Side-chain replacements in a minibinder against MraZ

The target is the bacterial transcriptional regulator MraZ.

Target sequence: MFLGEYSHTLDSKGRLTIPAKFRDQLAPGLVVTRSPLDRCLLVMPRAKWDEVAEKISALPLADPRSALLRRAIFSAAEDFKPDKQGRILISQRLRDYAQIETEIVIAGVNTFLELWNPDNWSEKVLQQLESGDIDADLFAALQV

Starting binder sequence: SMSPEEKAARRAELEKKLAELKQERSEIFQFLGKFPDDEGAQRKSRIVLLKILITYLQIKALDQ

The predicted pose of the binder on its target:
């Protein structure tokens, strides 16, 4: 379970120190990839990654939409086990996609984490507040 | 209602505030690079990010 907002800065080698409260959930292994929806990165525990990867791989091979999704998610994906200090190296390719230099906002989205450029995070939150874009029909379908 | 000159002056004031907040943000993030689990600094970061958001909303309001 990943909740809350945390701020970090990559070290001189491009390593992210995972917040201490998330380390036990990520210690067995994790996958970092690019988001298909936003200019941010997704950090998934290996078990969550396996679930998502299975669902994406089950999509019809010939569907152009599934080809785009597979390419967006799988071709940039990198797997890690954090080092003894809870650090992972984020590749330059992934940092370029998310427009991350050194500063990162880590957002917990329950089953995985998102990594954001701080300016892009502020703009995303602003857009959501202005549009009111939580889909009321989707929320009602969850029966909560 | 605000004149174009009054809106321009208010926008310049808010953009200066935004730049100062982004400098404060950078200093907090630099500290968190060394001490990423410091809870006090994480709270300060959330506060400065909120202040930046509010400042964006104030700038946006001038265009309405």
């Amino acid at each position: 379970m990943f909740l809350g907002e945390y701020s970090h800065t990559l070290d001189s080698k491009g390593r992210l120190t995972i917040p201490a409260k998330f380390r036990d959930q990520l210690a067995p292994g994790l996958v970092v990839t690019r988001s298909p929806l936003d200019r941010c990165l997704l950090v998934m525990p290996r078990a969550k990654w396996d679930e998502v990867a299975e669902k994406i791989s089950a999509l019809p091979l010939a569907d152009p939409r599934s080809a785009l999704l597979r390419r967006a998610i799988f071709s940039a994906a990198e797997d890690f086990k954090p080092d003894k200090q809870g650090r992972i190296l984020i590749s330059q390719r992934l940092r370029d996609y998310a427009q991350i230099e050194t500063e990162i906002v880590i957002a917990g989205v329950n089953t995985f984490l998102e990594l954001w450029n701080p300016d892009n995070w502020s703009e995303k939150v602003l857009q959501q507040l202005e549009s009111g874009d939580i889909d009321a029909d989707l929320f009602a379908a969850l029966q909560v | 209602s605000m004149s174009p000159e009054e809106k321009a002056a208010r926008r310049a004031e808010l953009e200066k505030k935004l730049a100062e907040l982004k400098q404060e943000r950078s200093e907090i993030f630099q500290f968190l690079g060394k001490f990423p689990d410091d809870e006090g600094a994480q709270r300060k970061s959330r506060i400065v990010l909120l202040k930046i958001l509010i400042t964006y909303l104030q700038i946006k309001a001038l265009d309405q």

All structures and effects on binding described here are computed predictions, not measurements.

The first step is Arg46His/Leu53Met, and with this pair present, the binder's hold on the target is predicted to loosen. Both positions lie on the binder's second helix. His46 keeps the arginine's hydrogen bond to the backbone of target Glu5, while Met53 still meets target Val125 and Leu129 but gives up Leu126. Thinner hydrophobic packing may contribute, though the replacements cannot be judged separately. The starting design remains the template.

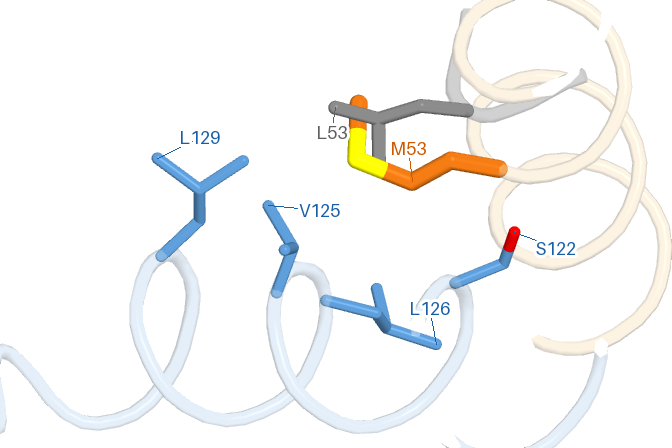
Leu53Met beside target Val125, Leu126 and Leu129, with the old side chain gray, the new one orange and target residues blue. The close-ups each come from a single predicted structure, whose polar contacts are dashed; the text counts only contacts that most of the models share.

For Phe29Asn/Pro36Thr/Asp37Thr/Tyr56Ile, the computed binding verdict is much worse, with no reliable placement of the binder. In the template, Phe29 on the first helix covers target Ser7, Glu103, Ile104, Val105 and Pro118. The loop residues Pro36 and Asp37 reach the region of target His8 and Ala20, and Tyr56 lies against target Ser122 and Leu126. A small polar asparagine seems a poor substitute for the phenyl ring, but any of these changes could be responsible.

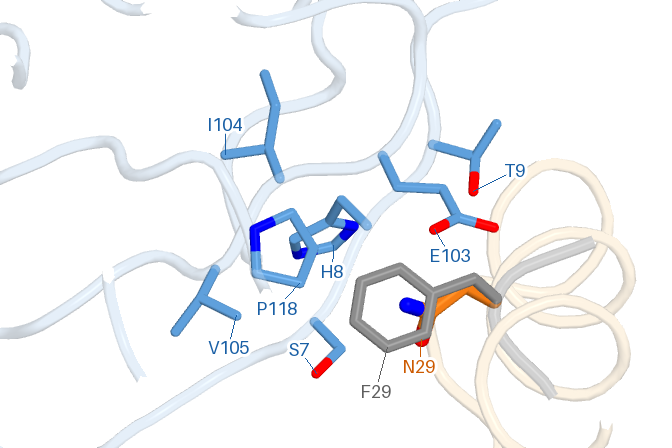
Phe29Asn laid onto the earlier design's pose, near target Ser7, Glu103, Val105 and Pro118.

The interaction made by the Phe29Ile/Tyr56Met variant is predicted to gain strength over the template. Ile29 keeps target Ser7, Glu103 and Pro118 and adds His8, while giving up Ile104, Val105 and a backbone hydrogen bond to Thr9. Met56 adds target Glu123 to the tyrosine's contacts, and binder Gln30 now hydrogen-bonds to target Glu103. Neither site appears to need an aromatic ring when a sizeable nonpolar side chain takes its place. This variant becomes the template.

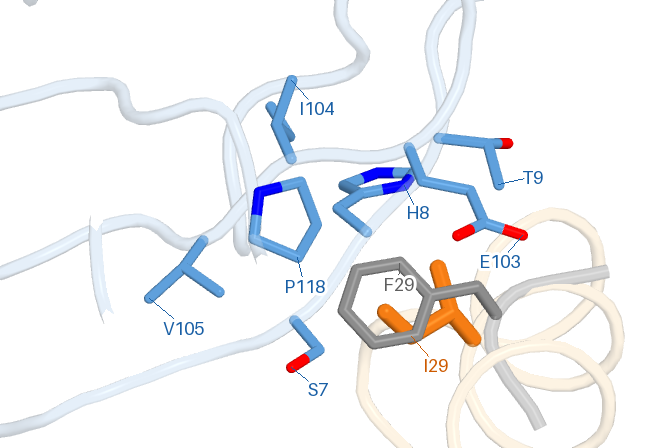
Phe29Ile among target Ser7, His8, Glu103, Val105 and Pro118.

With Leu50Lys/Leu53Ala, the modelled hold on the target tightens. Position 50 has no persistent contact before or after. Ala53 leaves target Leu126 and Leu129, keeps Val125 and picks up Ser122, while binder Leu49 moves from target Glu5 onto Val105 and Trp121. The smaller side chain may let the second helix seat differently, and lysine probably suits an exposed position better than leucine. Both are carried into the new template.

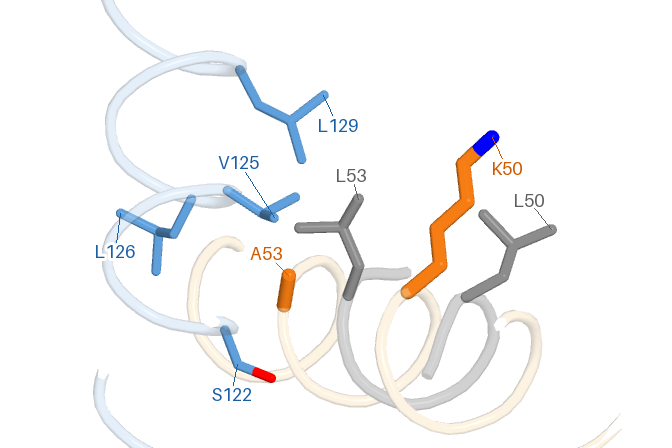
Leu53Ala and Leu50Lys, with target Ser122, Val125, Leu126 and Leu129.

Lys22Arg/Lys60Arg comes next, and the predicted verdict on binding is steady. Arg22 keeps the salt bridge to target Asp119, and Arg60 keeps the one to target Glu130 while also touching Leu126. Either basic side chain seems able to serve these carboxylates. The template stays as it is.

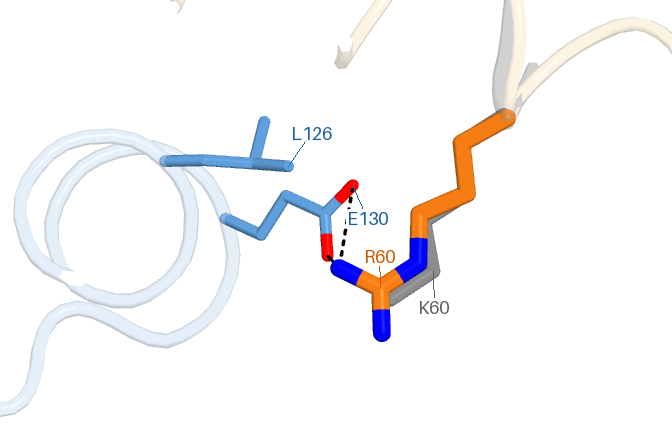
Lys60Arg next to target Leu126 and Glu130.

The Ile29His/Gln42Tyr variant is expected to lose a great deal of strength against the template. His29 hydrogen-bonds with the target backbone at His8 and Thr9 but leaves Pro118. On the second helix, Tyr42 trades the glutamine's bond to the backbone of target Ser7 for one to His8. Binder Gln30 and Leu49 also let go of target Glu103 and Trp121, respectively. The new polar contacts apparently do not repay the disturbance.

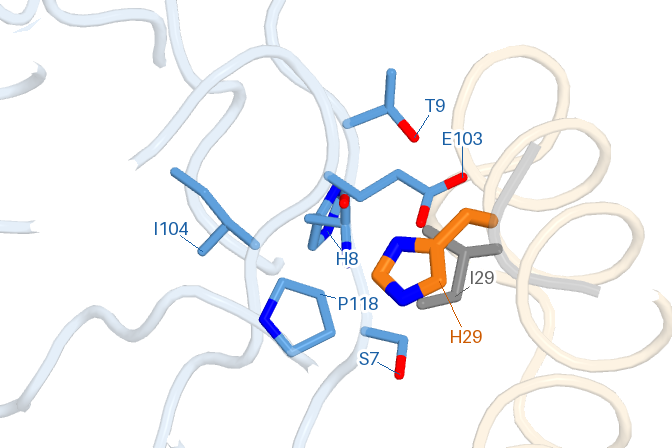
Ile29His near target Ser7, His8, Thr9, Glu103 and Pro118.

Given Gln30Lys/Leu32Tyr, the predicted hold loosens sharply. On the first helix, Gln30 was bonded to target Glu103 and Leu32 rested on target Ser7, and neither newcomer finds a lasting partner. Although lysine is opposite in charge to Glu103, no salt bridge forms. Binder Leu49 also loses target Trp121 and Ser122, which suggests that the effect spreads to the other helix.

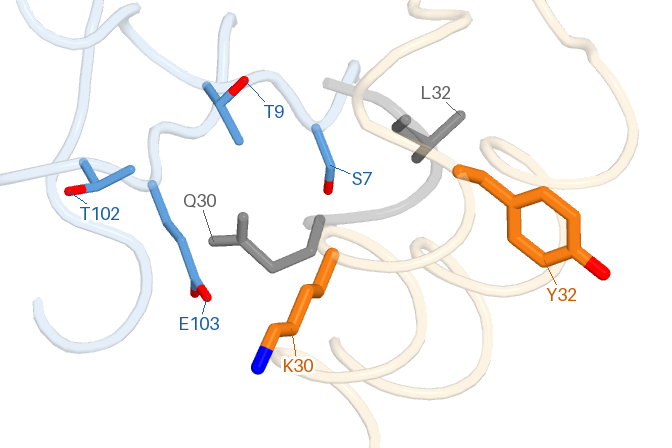
Gln30Lys and Leu32Tyr, with target Ser7, Thr9 and Glu103.

For Gly33Asn/Leu49Gln, binding is computed to worsen. Gly33, late in the first helix, only grazed target His8 and Thr9, whereas Asn33 hydrogen-bonds to Thr9. Gln49 bonds to target Ser122 and the backbone of Pro118, but abandons the leucine's packing against Val105 and Trp121. Putting an amide into that hydrophobic patch plausibly costs more than the hydrogen bonds return.

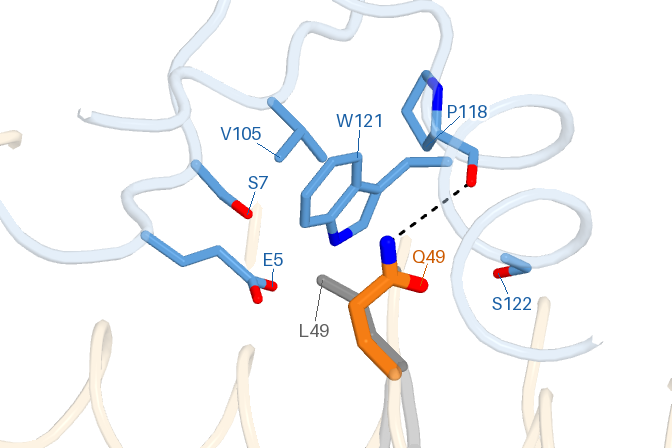
Leu49Gln among target Val105, Pro118, Trp121 and Ser122.

The interaction of the Lys22Gln/Ser26Ala/Glu39Lys/Arg46Lys variant is predicted to be far weaker than the template's, and its docking is uncertain. In the template, Lys22 pairs with target Asp119, Ser26 with target Glu103, Glu39 with target Lys21, and Arg46 with the backbone of target Glu5. The replacements remove a charge and a hydroxyl and set a lysine opposite a lysine, so the damage may well be cumulative.

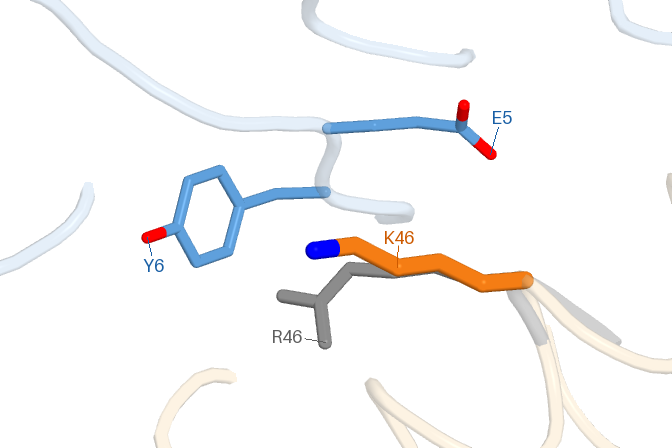
Arg46Lys laid onto the earlier design's pose, beside target Glu5 and Tyr6.

With Leu32Phe/Arg46Glu, the modelled hold loosens greatly, and no dependable binding mode emerges. Glutamate cannot donate the arginine's hydrogen bond to the target backbone, and it would bring negative charge up to target Glu5. Phenylalanine, like the earlier tyrosine, may fit poorly where Leu32 meets target Ser7.

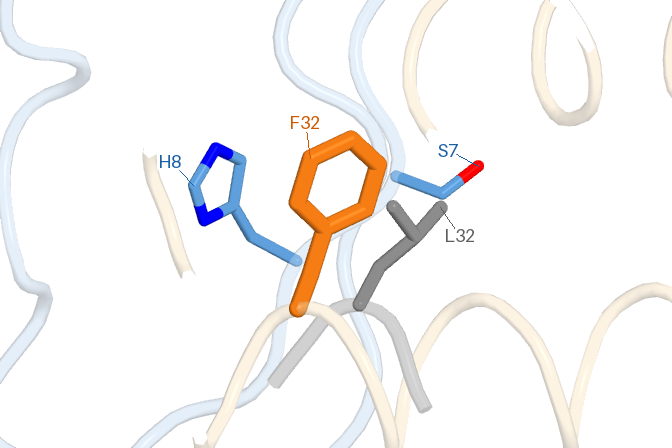
Leu32Phe near target Ser7 and His8.

The computed verdict on Arg25His/Gly33Leu is much worse, with the binder's position left unresolved. Arg25, on the first helix, lies against target Pro118 and forms a salt bridge with Asp119. A shorter, mostly neutral histidine is unlikely to do both. Leucine also adds bulk where glycine sits close to target His8 and Thr9.

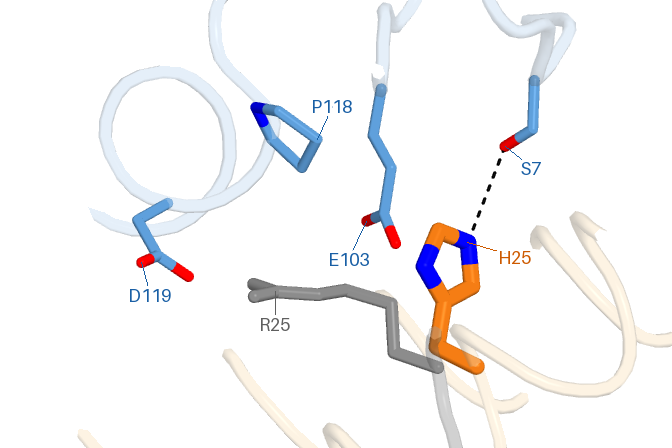
Arg25His with target Glu103, Pro118 and Asp119.

The Gln30Asn/Ala53Leu variant loses predicted strength against the template. The shorter Asn30 no longer reaches target Glu103. Leu53 recovers its original contacts with target Leu126 and Leu129, but binder Leu49 slips off target Val105 and back to Glu5. This partly reverses the shift that accompanied Ala53, supporting the idea that the size of residue 53 influences how the helix sits.

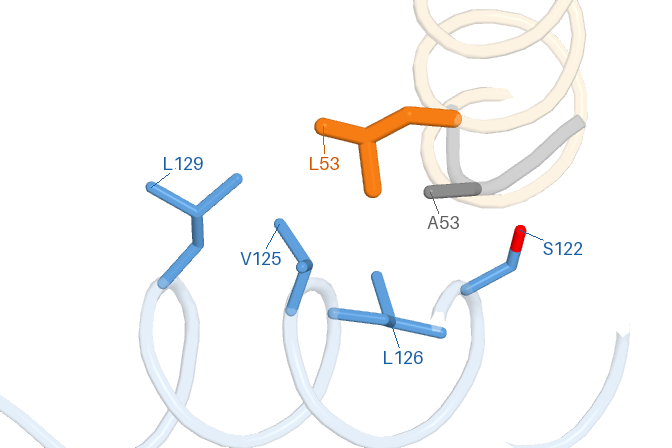
Ala53Leu beside target Ser122, Val125, Leu126 and Leu129.

Once Arg25Glu/Ile54Val is introduced, the hold is expected to loosen severely, and the complex cannot be modelled with confidence. Binder Ile54 only brushes target Leu129, so trimming it looks the milder change. The likelier cause is Glu25, which replaces the salt bridge to target Asp119 with a like charge.

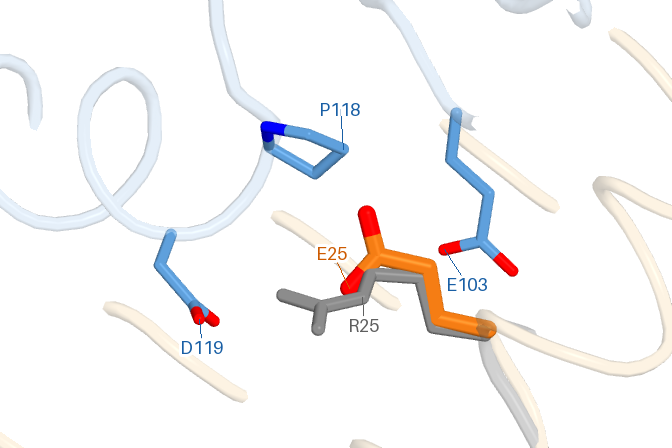
Arg25Glu laid onto the earlier design's pose, near target Glu103, Pro118 and Asp119.

For Asp37His/Gln42Leu/Ala53Asp/Leu57Asn, the predicted verdict is far worse, without a trustworthy docked structure. Binder Asp37 is by now marginal, just grazing target Ala20. Leu42, however, cannot make the glutamine's bond to the backbone of target Ser7, Asp53 would put a charge against target Val125, and Asn57 replaces a leucine lying on target Leu126 and Glu130. Each of these is a plausible mismatch.

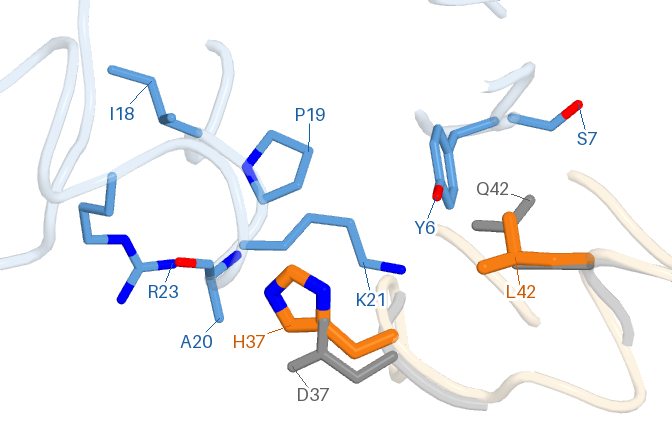
Gln42Leu and Asp37His laid onto the earlier design's pose, with target Tyr6, Ser7, Ala20 and Lys21.

The interaction made by Leu32Lys/Gly33Ser is computed to lose much of the template's strength. Lys32 still rests on target Ser7, and Ser33 only skims target Thr9. Nearby, binder Ile29 loses target Pro118, Gln30 loses target Glu103, and Pro36 loses target His8. The end of the first helix may be sensitive to small shifts, though the contacts do not really explain so large a drop.

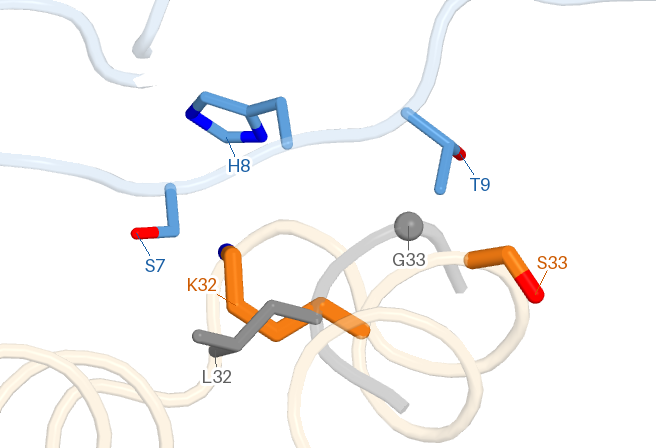
Leu32Lys and Gly33Ser alongside target Ser7, His8 and Thr9.

With Arg25Ser/Leu57Phe in place, the predicted hold slackens greatly, and the binder finds no convincing position. Serine has neither the charge to pair with target Asp119 nor the length to cover Pro118. Phe57 may also be too bulky beside target Leu126 and Glu130, but the result resembles those of the other variants lacking Arg25.

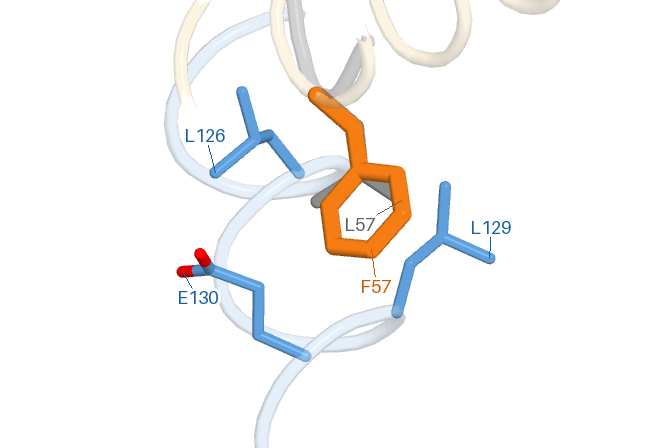
Leu57Phe laid onto the earlier design's pose, next to target Leu126, Leu129 and Glu130.

The modelled verdict for Ser26Lys/Ile29Arg is much worse. Lys26 hardly reaches target Glu103, to which the serine was hydrogen-bonded. Arg29 does form a salt bridge with Glu103 and a hydrogen bond to target Thr102, but it vacates Ser7, His8 and Pro118. Binder Leu49 also loses target Val105 and Trp121. Charge pairing here appears to be a poor exchange for nonpolar packing.

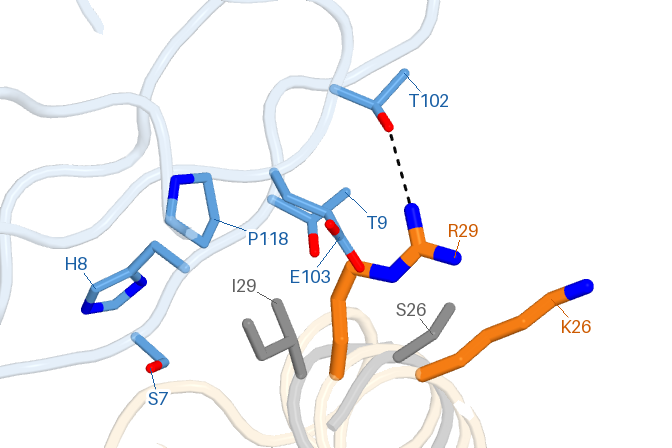
Ile29Arg and Ser26Lys with target Ser7, Thr102, Glu103 and Pro118.

The Ile29Phe/Gln30Ala/Ser45Ala/Ala53Leu variant is predicted to keep about the strength of the template. Phe29 and Leu53 regain their starting contacts, including target Val105 and Leu126, respectively, while binder Leu49 leaves target Val105 and Trp121. Ala30 and Ala45 give up hydrogen bonds to target Glu103 and Ser7. Those bonds are thus dispensable in this setting, perhaps because the larger hydrophobic residues compensate. The template is retained.

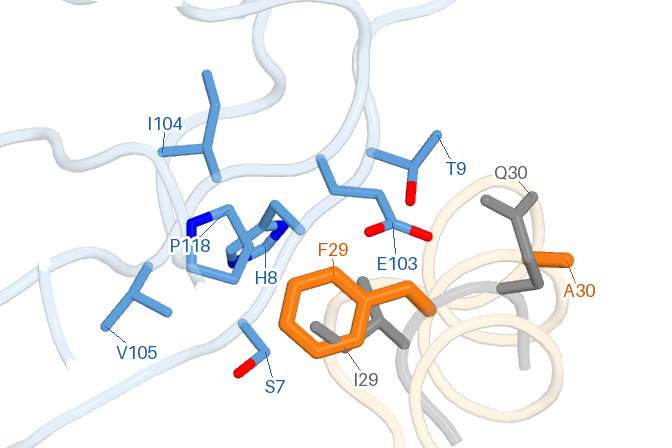
Ile29Phe and Gln30Ala among target Ser7, Thr9, Glu103, Val105 and Pro118.

Provided Ala9Arg/Lys22Arg/Glu24Arg/Glu27Lys is present, the binder's hold is predicted to tighten. All are on the first helix, and only Arg22 has a steady partner, target Asp119, just as the lysine did. Elsewhere, binder Leu49 gains target Pro118 as Ile29 loses it, and Met56 shifts from target Leu126 toward Asp119. Direct contacts do not explain the gain. The added positive charge may complement the acidic residues of this target surface, but that is an inference. These replacements are kept.

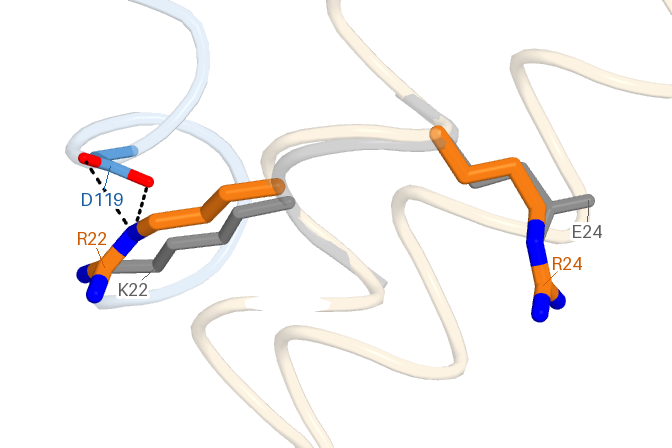
Lys22Arg and Glu24Arg, with target Asp119.

This variant is the best of the run, with a confidently modelled interface and predicted binding far better than at the start. It carries Ala9Arg/Lys22Arg/Glu24Arg/Glu27Lys/Phe29Ile/Leu50Lys/Leu53Ala/Tyr56Met.

Final binder sequence: SMSPEEKARRRAELEKKLAELRQRRSKIIQFLGKFPDDEGAQRKSRIVLKKIAITMLQIKALDQ

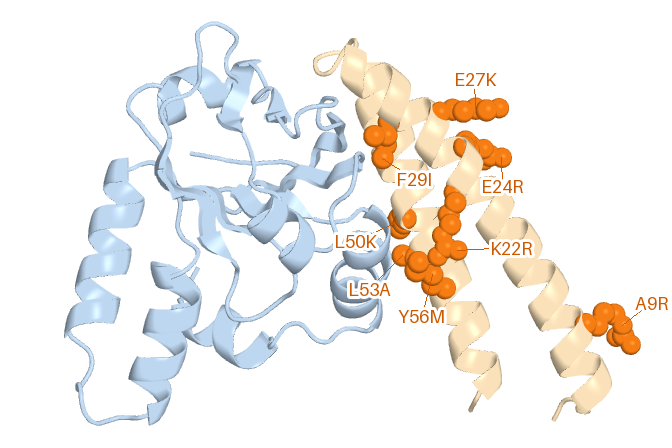
The whole final complex, with the target pale blue, the binder pale orange and side chains that differ from the start as orange spheres.

The predictions favor a binder with a nonpolar center and well-matched polar groups around it, although every replacement was tried in company and no single effect is isolated. On the first helix, they favor isoleucine or phenylalanine at 29 against target Ser7 and Glu103, arginine at 25 over target Pro118 and Asp119, and either basic residue at 22. Ser26 bonds to target Glu103, as does the more expendable Gln30. Leu32 and Gly33 are best left alone, and extra positive charge at positions away from the contact surface may help.

On the second helix, the preferred arrangement has leucine at 49 against target Val105, and alanine at 53 and methionine at 56 along the target helix bearing Ser122, with lysine at 50 reaching target Glu130 in the final model. Gln42 and Arg46 supply hydrogen bonds to the target backbone at Ser7 and Glu5, and Glu39 pairs with target Lys21. The predictions argue against acidic residues at binder positions 25, 46 and 53, aromatic rings at 32, and polar side chains at 29 or 49, even when these make new hydrogen bonds or salt bridges.